User: The target is the chemotaxis protein CheW from Chloroflexota: MERQVVVFELANEQYGVDISTVEGIIKLQTITRMPQAPAYVEGVTNLRGNVVPVIDLRTRFDLPKVEPTHDTRIVVAYMDHSKVGMVVDAVSQVLVVPEDAIEPPPPMVTTINSAFITGIAKLQNQLVILLDLGEVLSIQERKELQAIA

The starting binder is an antibody Fv: VH: DVQLQESGPSLVKPSQTLSLTCSVTGDDVESFPASWIRKFPGNRLEYMGYVFPEDDTLYNPSLKSRISITRDTSKNQYYLDLNSVTTEDTATYYCANYMLTYWGQGTLVTVSA VL: DIVLTQSPATLSVTPGNSVSLSCRASQSVSKKLHWYQQKSHESPRLLIKFADQLESGIPSRFSGSGSGTDFTLSINSVETEDFGMYFCQQLLSSPRTFGGGTKLEIK

Predicted starting complex, target first:
Amino acid sequence: MERQVVVFELANEQYGVDISTVEGIIKLQTITRMPQAPAYVEGVTNLRGNVVPVIDLRTRFDLPKVEPTHDTRIVVAYMDHSKVGMVVDAVSQVLVVPEDAIEPPPPMVTTINSAFITGIAKLQNQLVILLDLGEVLSIQERKELQAIA
Amino acid sequence: DVQLQESGPSLVKPSQTLSLTCSVTGDDVESFPASWIRKFPGNRLEYMGYVFPEDDTLYNPSLKSRISITRDTSKNQYYLDLNSVTTEDTATYYCANYMLTYWGQGTLVTVSA
Amino acid sequence: DIVLTQSPATLSVTPGNSVSLSCRASQSVSKKLHWYQQKSHESPRLLIKFADQLESGIPSRFSGSGSGTDFTLSINSVETEDFGMYFCQQLLSSPRTFGGGTKLEIK
């Protein structure tokens, strides 16, 4: 059995999410800031006539903020029951990963709950940190996001 | 609104290549992954494959040696090529986005000598 | 390939009554299952995403439930515009697969 993941970059690390949760990948576009939005929420954007909340994964993962580049992308995906946009540094590829190339996450010090890391994919010269998008936000944070949408 | 429209021949001879075009309006082909699906006589649906940004593709293994899905971002179009067709390839062909929320109207292609 | 078995193949119902349609997967697909409606001479229309999430613009009389291998689409108080074909579709494993469909028809 093989898994398909969309690989994106944050702070020079490669992350992967299950392709079945990804609706699309768009270039950075105008994001309308929302008053009183949580810090991890960049704002909202208009996607094909729908208001979609946009989160900043660097802020969510307590990583330093950077200026957008021409490589900056918004990954539009389902995070639990909500459609959200996620600002990432770049999207590099869609990767087919054999299950036997996936190892349990090593013990590591993180600033974020490691429950959202489901494994490490090792493919030749690549290490990809696999994420469960349903676990990236807490129950309270998901409620806040749903209120915006 | 997003609109998808299939075009191409309605009749193809066995052993030839079936070539279809999907024209997209209301969305950007460069950013929007697309799929091809077909419906056989008798209402059986088959997912044929997709093309994702950066021209990453995945094809149904039953079609892998015969299928090609490509795109042209300057024309905002997706394409399906199916080689070496037989009468068993007679079906209505749909293009759709990857999540299958937007579908074209479908185009019936008959493969007959 | 993951096989999706839909039952019954045909369901005759008087408008106003409620129905349930079954989709059973040959192996677990978790909640990665969608439901579609296709009326005569139309393209498929998405009704339910991820087993139980109602698609925007779909009437609230439609609902979905299930996880793993056993899934149900429910229509509360069937209306005349609801007659047609219903398909389930899994998106856990490649290739994506569809069920054989249930035809909902007027009794």

Where does it sit?

Expert: It covers the target stretch from D18 to K27, along with nearby Q4, R48, Y78 and V94. The heavy chain meets the hydrophobic target residues V6, I19, I25 and V94, while the light chain lies over target D18, S20, Y78 and H81. Numbering is sequential along each chain, with no antibody scheme. All structures and binding effects here are computed predictions, not measurements.

User: What does heavy-chain Y98H do in the first round?

Expert: Y98, in CDR-H3, rests against target I19. The substitution is a large predicted gain and becomes the incumbent, the design that later substitutions build on. Histidine keeps that contact and adds a hydrogen bond to the I19 backbone, while heavy-chain F32 gains contact with target E23. The smaller ring probably places a polar atom where the backbone can use it.

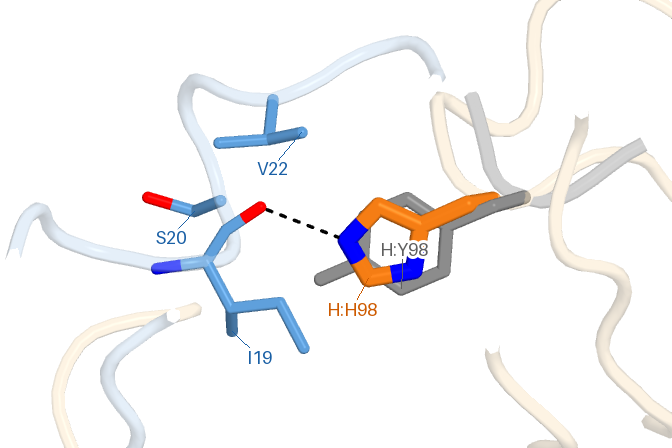
Heavy-chain Y98H beside target I19, S20 and V22, with the old side chain gray, the new one orange and target residues blue. Each close-up shows one of several predicted models, with close polar atoms joined by dashes; the text follows the consensus of the predictions, so the two can differ.

User: What about heavy-chain F32Y?

Expert: F32, in CDR-H1, lies against target E23, G24, I26 and R48. Tyrosine ranks about the same, so the incumbent stays. It touches the same residues, suggesting that the ring does the work and the hydroxyl adds little.

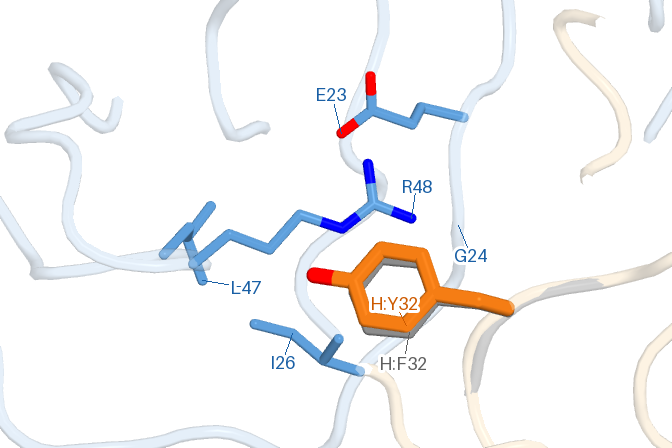
Heavy-chain F32Y with target E23, G24, I26, L47 and R48.

User: And light-chain S93V?

Expert: S93, in CDR-L3, touches target M1. The substitution is predicted to be harmless but brings no gain, and it is not kept. Valine also touches M1, and heavy-chain D27 picks up contact with target R48. A chain end is often mobile, so extra hydrophobic surface there may earn little.

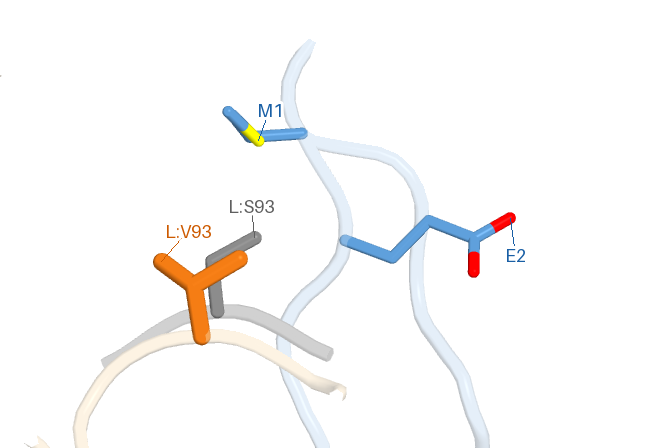
Light-chain S93V near target M1 and E2.

User: How does heavy-chain H98Y/light-chain R96L fare?

Expert: H98 touches target I19 and hydrogen-bonds to its backbone, while R96, in CDR-L3, only grazes target I19 and S20. The pair ranks far worse and is dropped. The model cannot place this binder reliably, so there are no new contacts to read. Undoing the histidine probably costs something, but the starting design docks with tyrosine there, so the arginine may matter more than its faint contacts suggest.

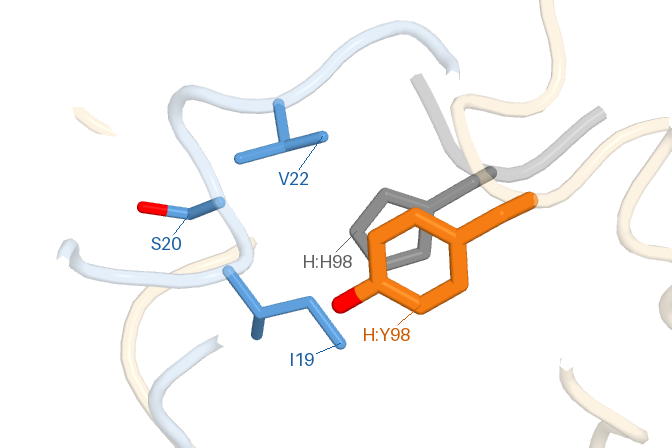
Heavy-chain H98Y with target I19, S20 and V22.

User: What happens with heavy-chain S31M/light-chain K32N?

Expert: S31, in CDR-H1, pairs backbone to backbone with target I25, makes a further hydrogen bond to that backbone, and touches target I26. K32, in CDR-L1, just brushes target D18, S20 and T21. This variant is far inferior by the score, and the incumbent holds.

M31 keeps the I26 contact but loses the bonds to I25. Heavy-chain F32 and P53 also lose touch with target I26 and I25, respectively. New contacts, including hydrogen bonds from light-chain N32 to target S20 and light-chain Q53 to target H81, do not compensate. Disrupted backbone pairing is a plausible cause, though neither substitution is tested alone.

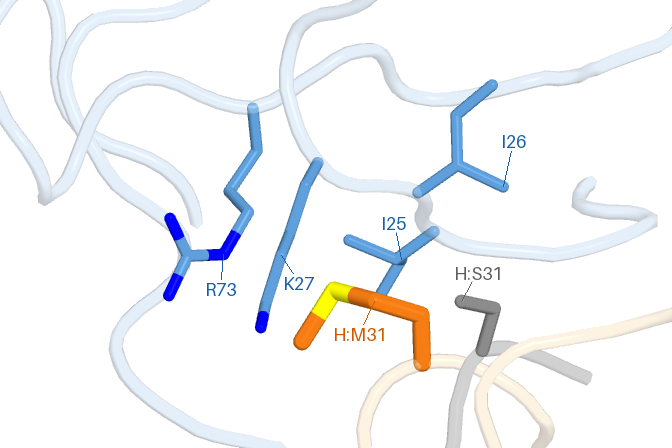
Heavy-chain S31M with target I25, I26, K27 and R73.

User: What about heavy-chain F52Y/light-chain F50Y?

Expert: F52, in CDR-H2, sits among target V6, I19, V22, I25 and V94, and F50, in CDR-L2, lies against target S20 and T21. The result is a large predicted loss, and both are discarded. No dependable arrangement of the complex emerges. Burying a hydroxyl in the hydrophobic patch around F52 could be costly, but the light-chain change may also be responsible.

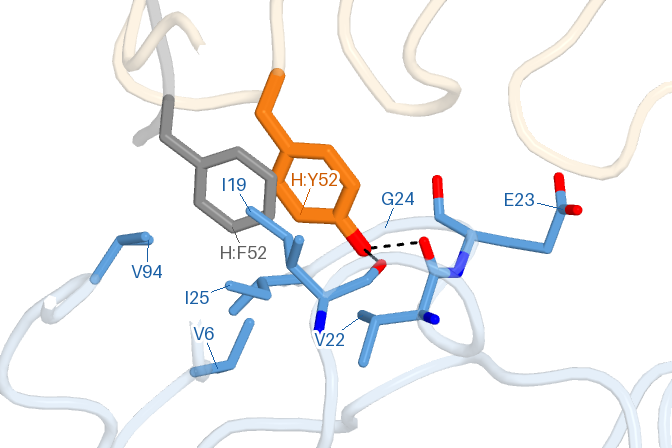
Heavy-chain F52Y with target residues including V6, I19, V22, I25 and V94.

User: And heavy-chain S31T/P33F?

Expert: S31 bonds to the target I25 backbone and touches I26, while P33 only skims target E23 and G24. The pair is predicted to be harmful and is not kept. T31 still touches I26 but loses the I25 bonds. F33 reaches target I19 and I25, and heavy-chain H98 gains a bond to the target V22 backbone. However, heavy-chain E30 loses its salt bridge to target K27, and heavy-chain F32 leaves target E23 and G24. The added bulk at either position may shift CDR-H1 out of register.

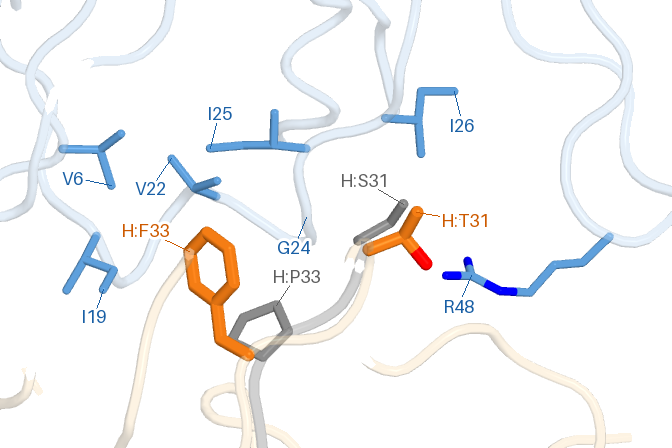
Heavy-chain S31T/P33F with target residues including I19, G24, I25 and I26.

User: What does heavy-chain L58Y/light-chain K49L do?

Expert: L58, in CDR-H2, touches target Q4 and V96, and the framework residue K49 leans on target Y78. The pair ranks better and becomes the incumbent. Y58 keeps only the Q4 contact, and L49 stays against Y78. Hydrogen bonds appear from light-chain Q53 to the target H81 backbone and from light-chain S94 to target Q4. Leucine may suit the aromatic Y78 better than a charged lysine does, but this round cannot divide the credit.

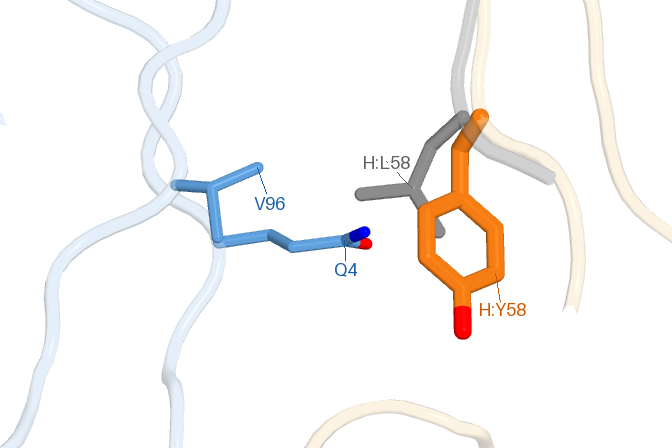
Heavy-chain L58Y beside target Q4 and V96.

User: How does heavy-chain F32Y fare on this incumbent?

Expert: F32 now contacts target L47 as well as E23, G24, I26 and R48. The two designs are about level by the score, so phenylalanine stays. Tyrosine keeps all of those contacts except L47, and again its hydroxyl seems to offer nothing extra.

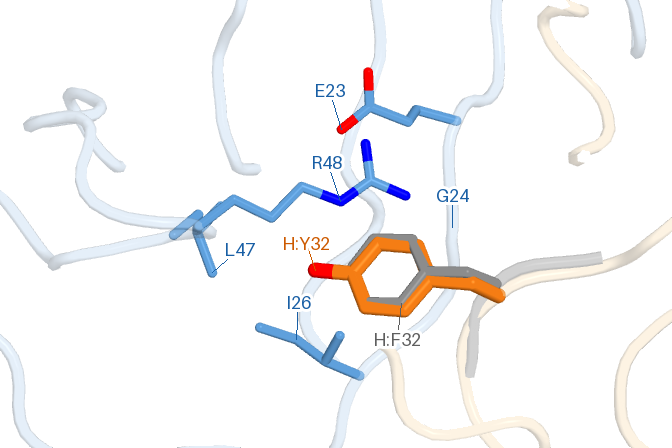
Heavy-chain F32Y amid target E23, G24, I26, L47 and R48.

User: What about light-chain L92Y?

Expert: L92, in CDR-L3, touches target M1. There is no clear predicted gain or loss, and the incumbent remains. Tyrosine keeps M1, reaches target R3 and hydrogen-bonds to target E99. The added contacts do not explain the flat result, although bonds at an interface edge may merely replace bonds to water.

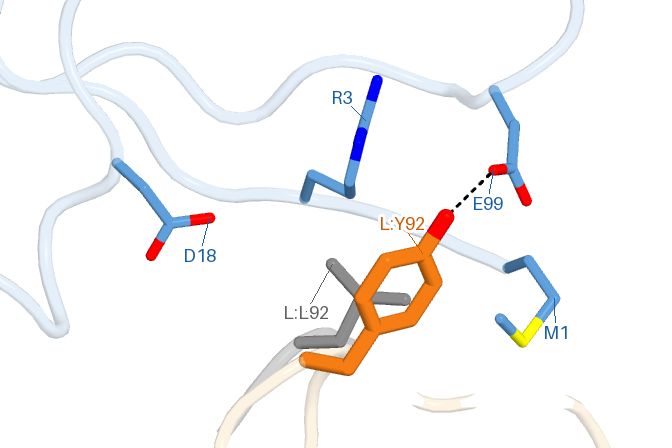
Light-chain L92Y with target M1, R3, D18 and E99.

User: And light-chain Q27L?

Expert: Q27, in CDR-L1, also rests against target M1. Leucine is predicted to be harmless, with no benefit to carry forward. It makes only glancing contact with M1, which fits the idea that this end of the target contributes little.

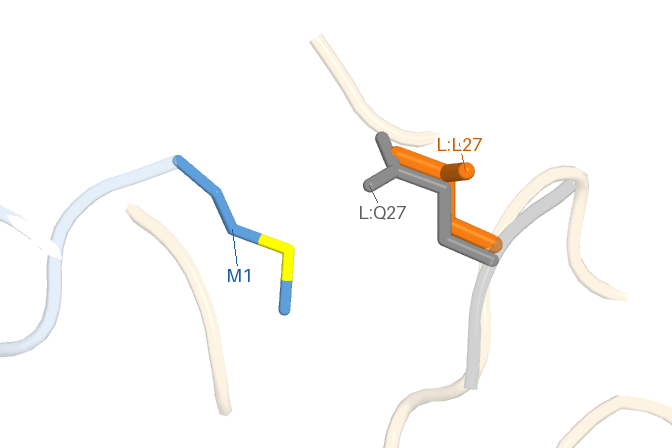
Light-chain Q27L near target M1.

User: What happens with heavy-chain E54T?

Expert: E54, in CDR-H2, has no consistent contact with the target. Threonine is predicted to be helpful, and this design becomes the incumbent. T54 settles against target Q93. A short, branched, neutral side chain probably fits this strand surface better than a long, charged one with no partner.

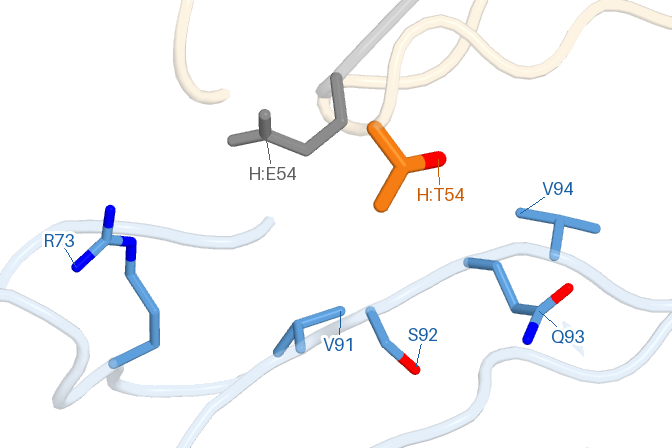
Heavy-chain E54T with target R73, V91, S92, Q93 and V94.

User: How about heavy-chain Y58P?

Expert: Y58 lies against target Q4. Proline ranks about level and is not adopted. It still touches Q4, as light-chain S94 now does too, while light-chain Q53 loses contact with target D80. The aromatic ring appears dispensable here.

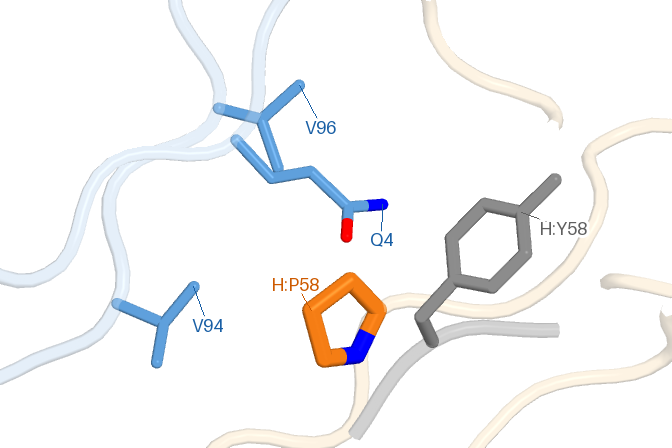
Heavy-chain Y58P with target Q4, V94 and V96.

User: And heavy-chain Y58S?

Expert: The starting point is the same contact between Y58 and target Q4. By the score the change is neutral, so tyrosine stays. Serine hydrogen-bonds to Q4, while light-chain S94 loses its own bond to Q4 and light-chain Q53 leaves target D80. Such tolerance hints that light-chain K49L matters more in the earlier paired gain, though no variant isolates it.

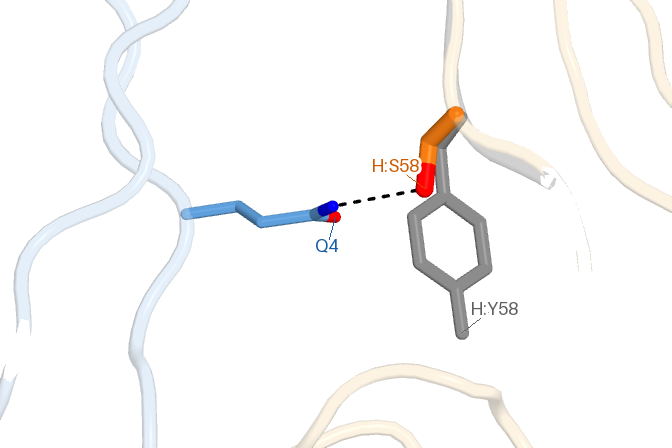
Heavy-chain Y58S beside target Q4.

User: What does light-chain L91Y/L92M do?

Expert: In CDR-L3, L91 touches target S20 and L92 now only grazes target E2. The ranking hardly moves, and the incumbent stands. Y91 keeps the S20 contact, and M92 finds no lasting partner. Light-chain Q53 trades its packing against target D80 for hydrogen bonds to the D80 backbone and H81, while light-chain F50 loses target S20 and T21. These changes may roughly cancel.

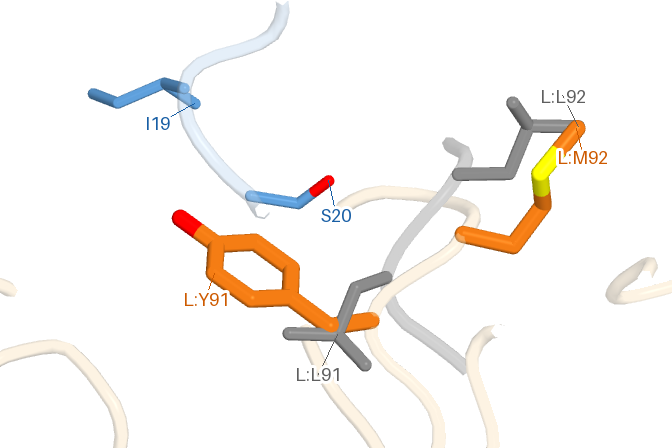
Light-chain L91Y/L92M with target I19 and S20.

User: Which design is best overall?

Expert: It carries heavy-chain E54T/L58Y/Y98H and light-chain K49L, ranks far better than the start, and has a confidently predicted interface: VH: DVQLQESGPSLVKPSQTLSLTCSVTGDDVESFPASWIRKFPGNRLEYMGYVFPTDDTYYNPSLKSRISITRDTSKNQYYLDLNSVTTEDTATYYCANHMLTYWGQGTLVTVSA VL: DIVLTQSPATLSVTPGNSVSLSCRASQSVSKKLHWYQQKSHESPRLLILFADQLESGIPSRFSGSGSGTDFTLSINSVETEDFGMYFCQQLLSSPRTFGGGTKLEIK

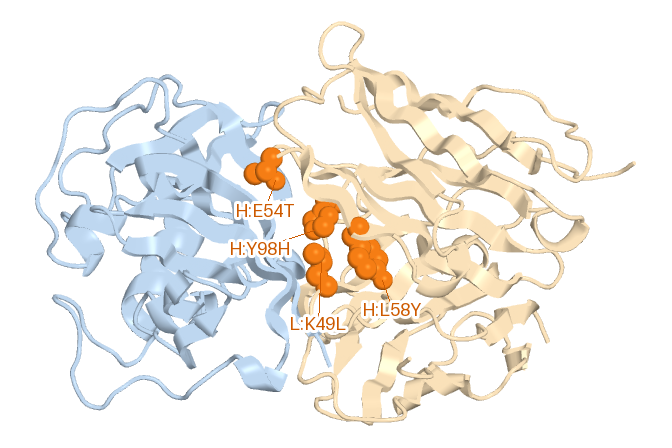
The whole final complex, with the target pale blue, the binder pale orange and side chains that differ from the start as orange spheres.

User: What does this target want from a binder?

Expert: The predictions favor hydrogen bonds to the target backbone around a hydrophobic center. Heavy-chain H98 bonds to the backbone of target I19, heavy-chain S31 to that of I25, and heavy-chain D56 to that of V94. Between them, heavy-chain F52 covers target V6, I19, I25 and V94. Heavy-chain D27 and E30 add salt bridges to target R48 and K27, though neither they nor D56 are varied.

The clearest preferences are histidine over tyrosine at heavy-chain 98 and threonine over glutamate at heavy-chain 54. Leucine at light-chain 49, against target Y78, is favored as part of a pair. Heavy-chain 32 accepts phenylalanine or tyrosine, heavy-chain 58 tolerates very different side chains, and the light-chain substitutions near target M1 bring no predicted benefit.

On the evidence of paired substitutions only, the predictions favor keeping heavy-chain 31 and 33 small, retaining light-chain R96, and avoiding added hydroxyls on heavy-chain F52 and light-chain F50 together.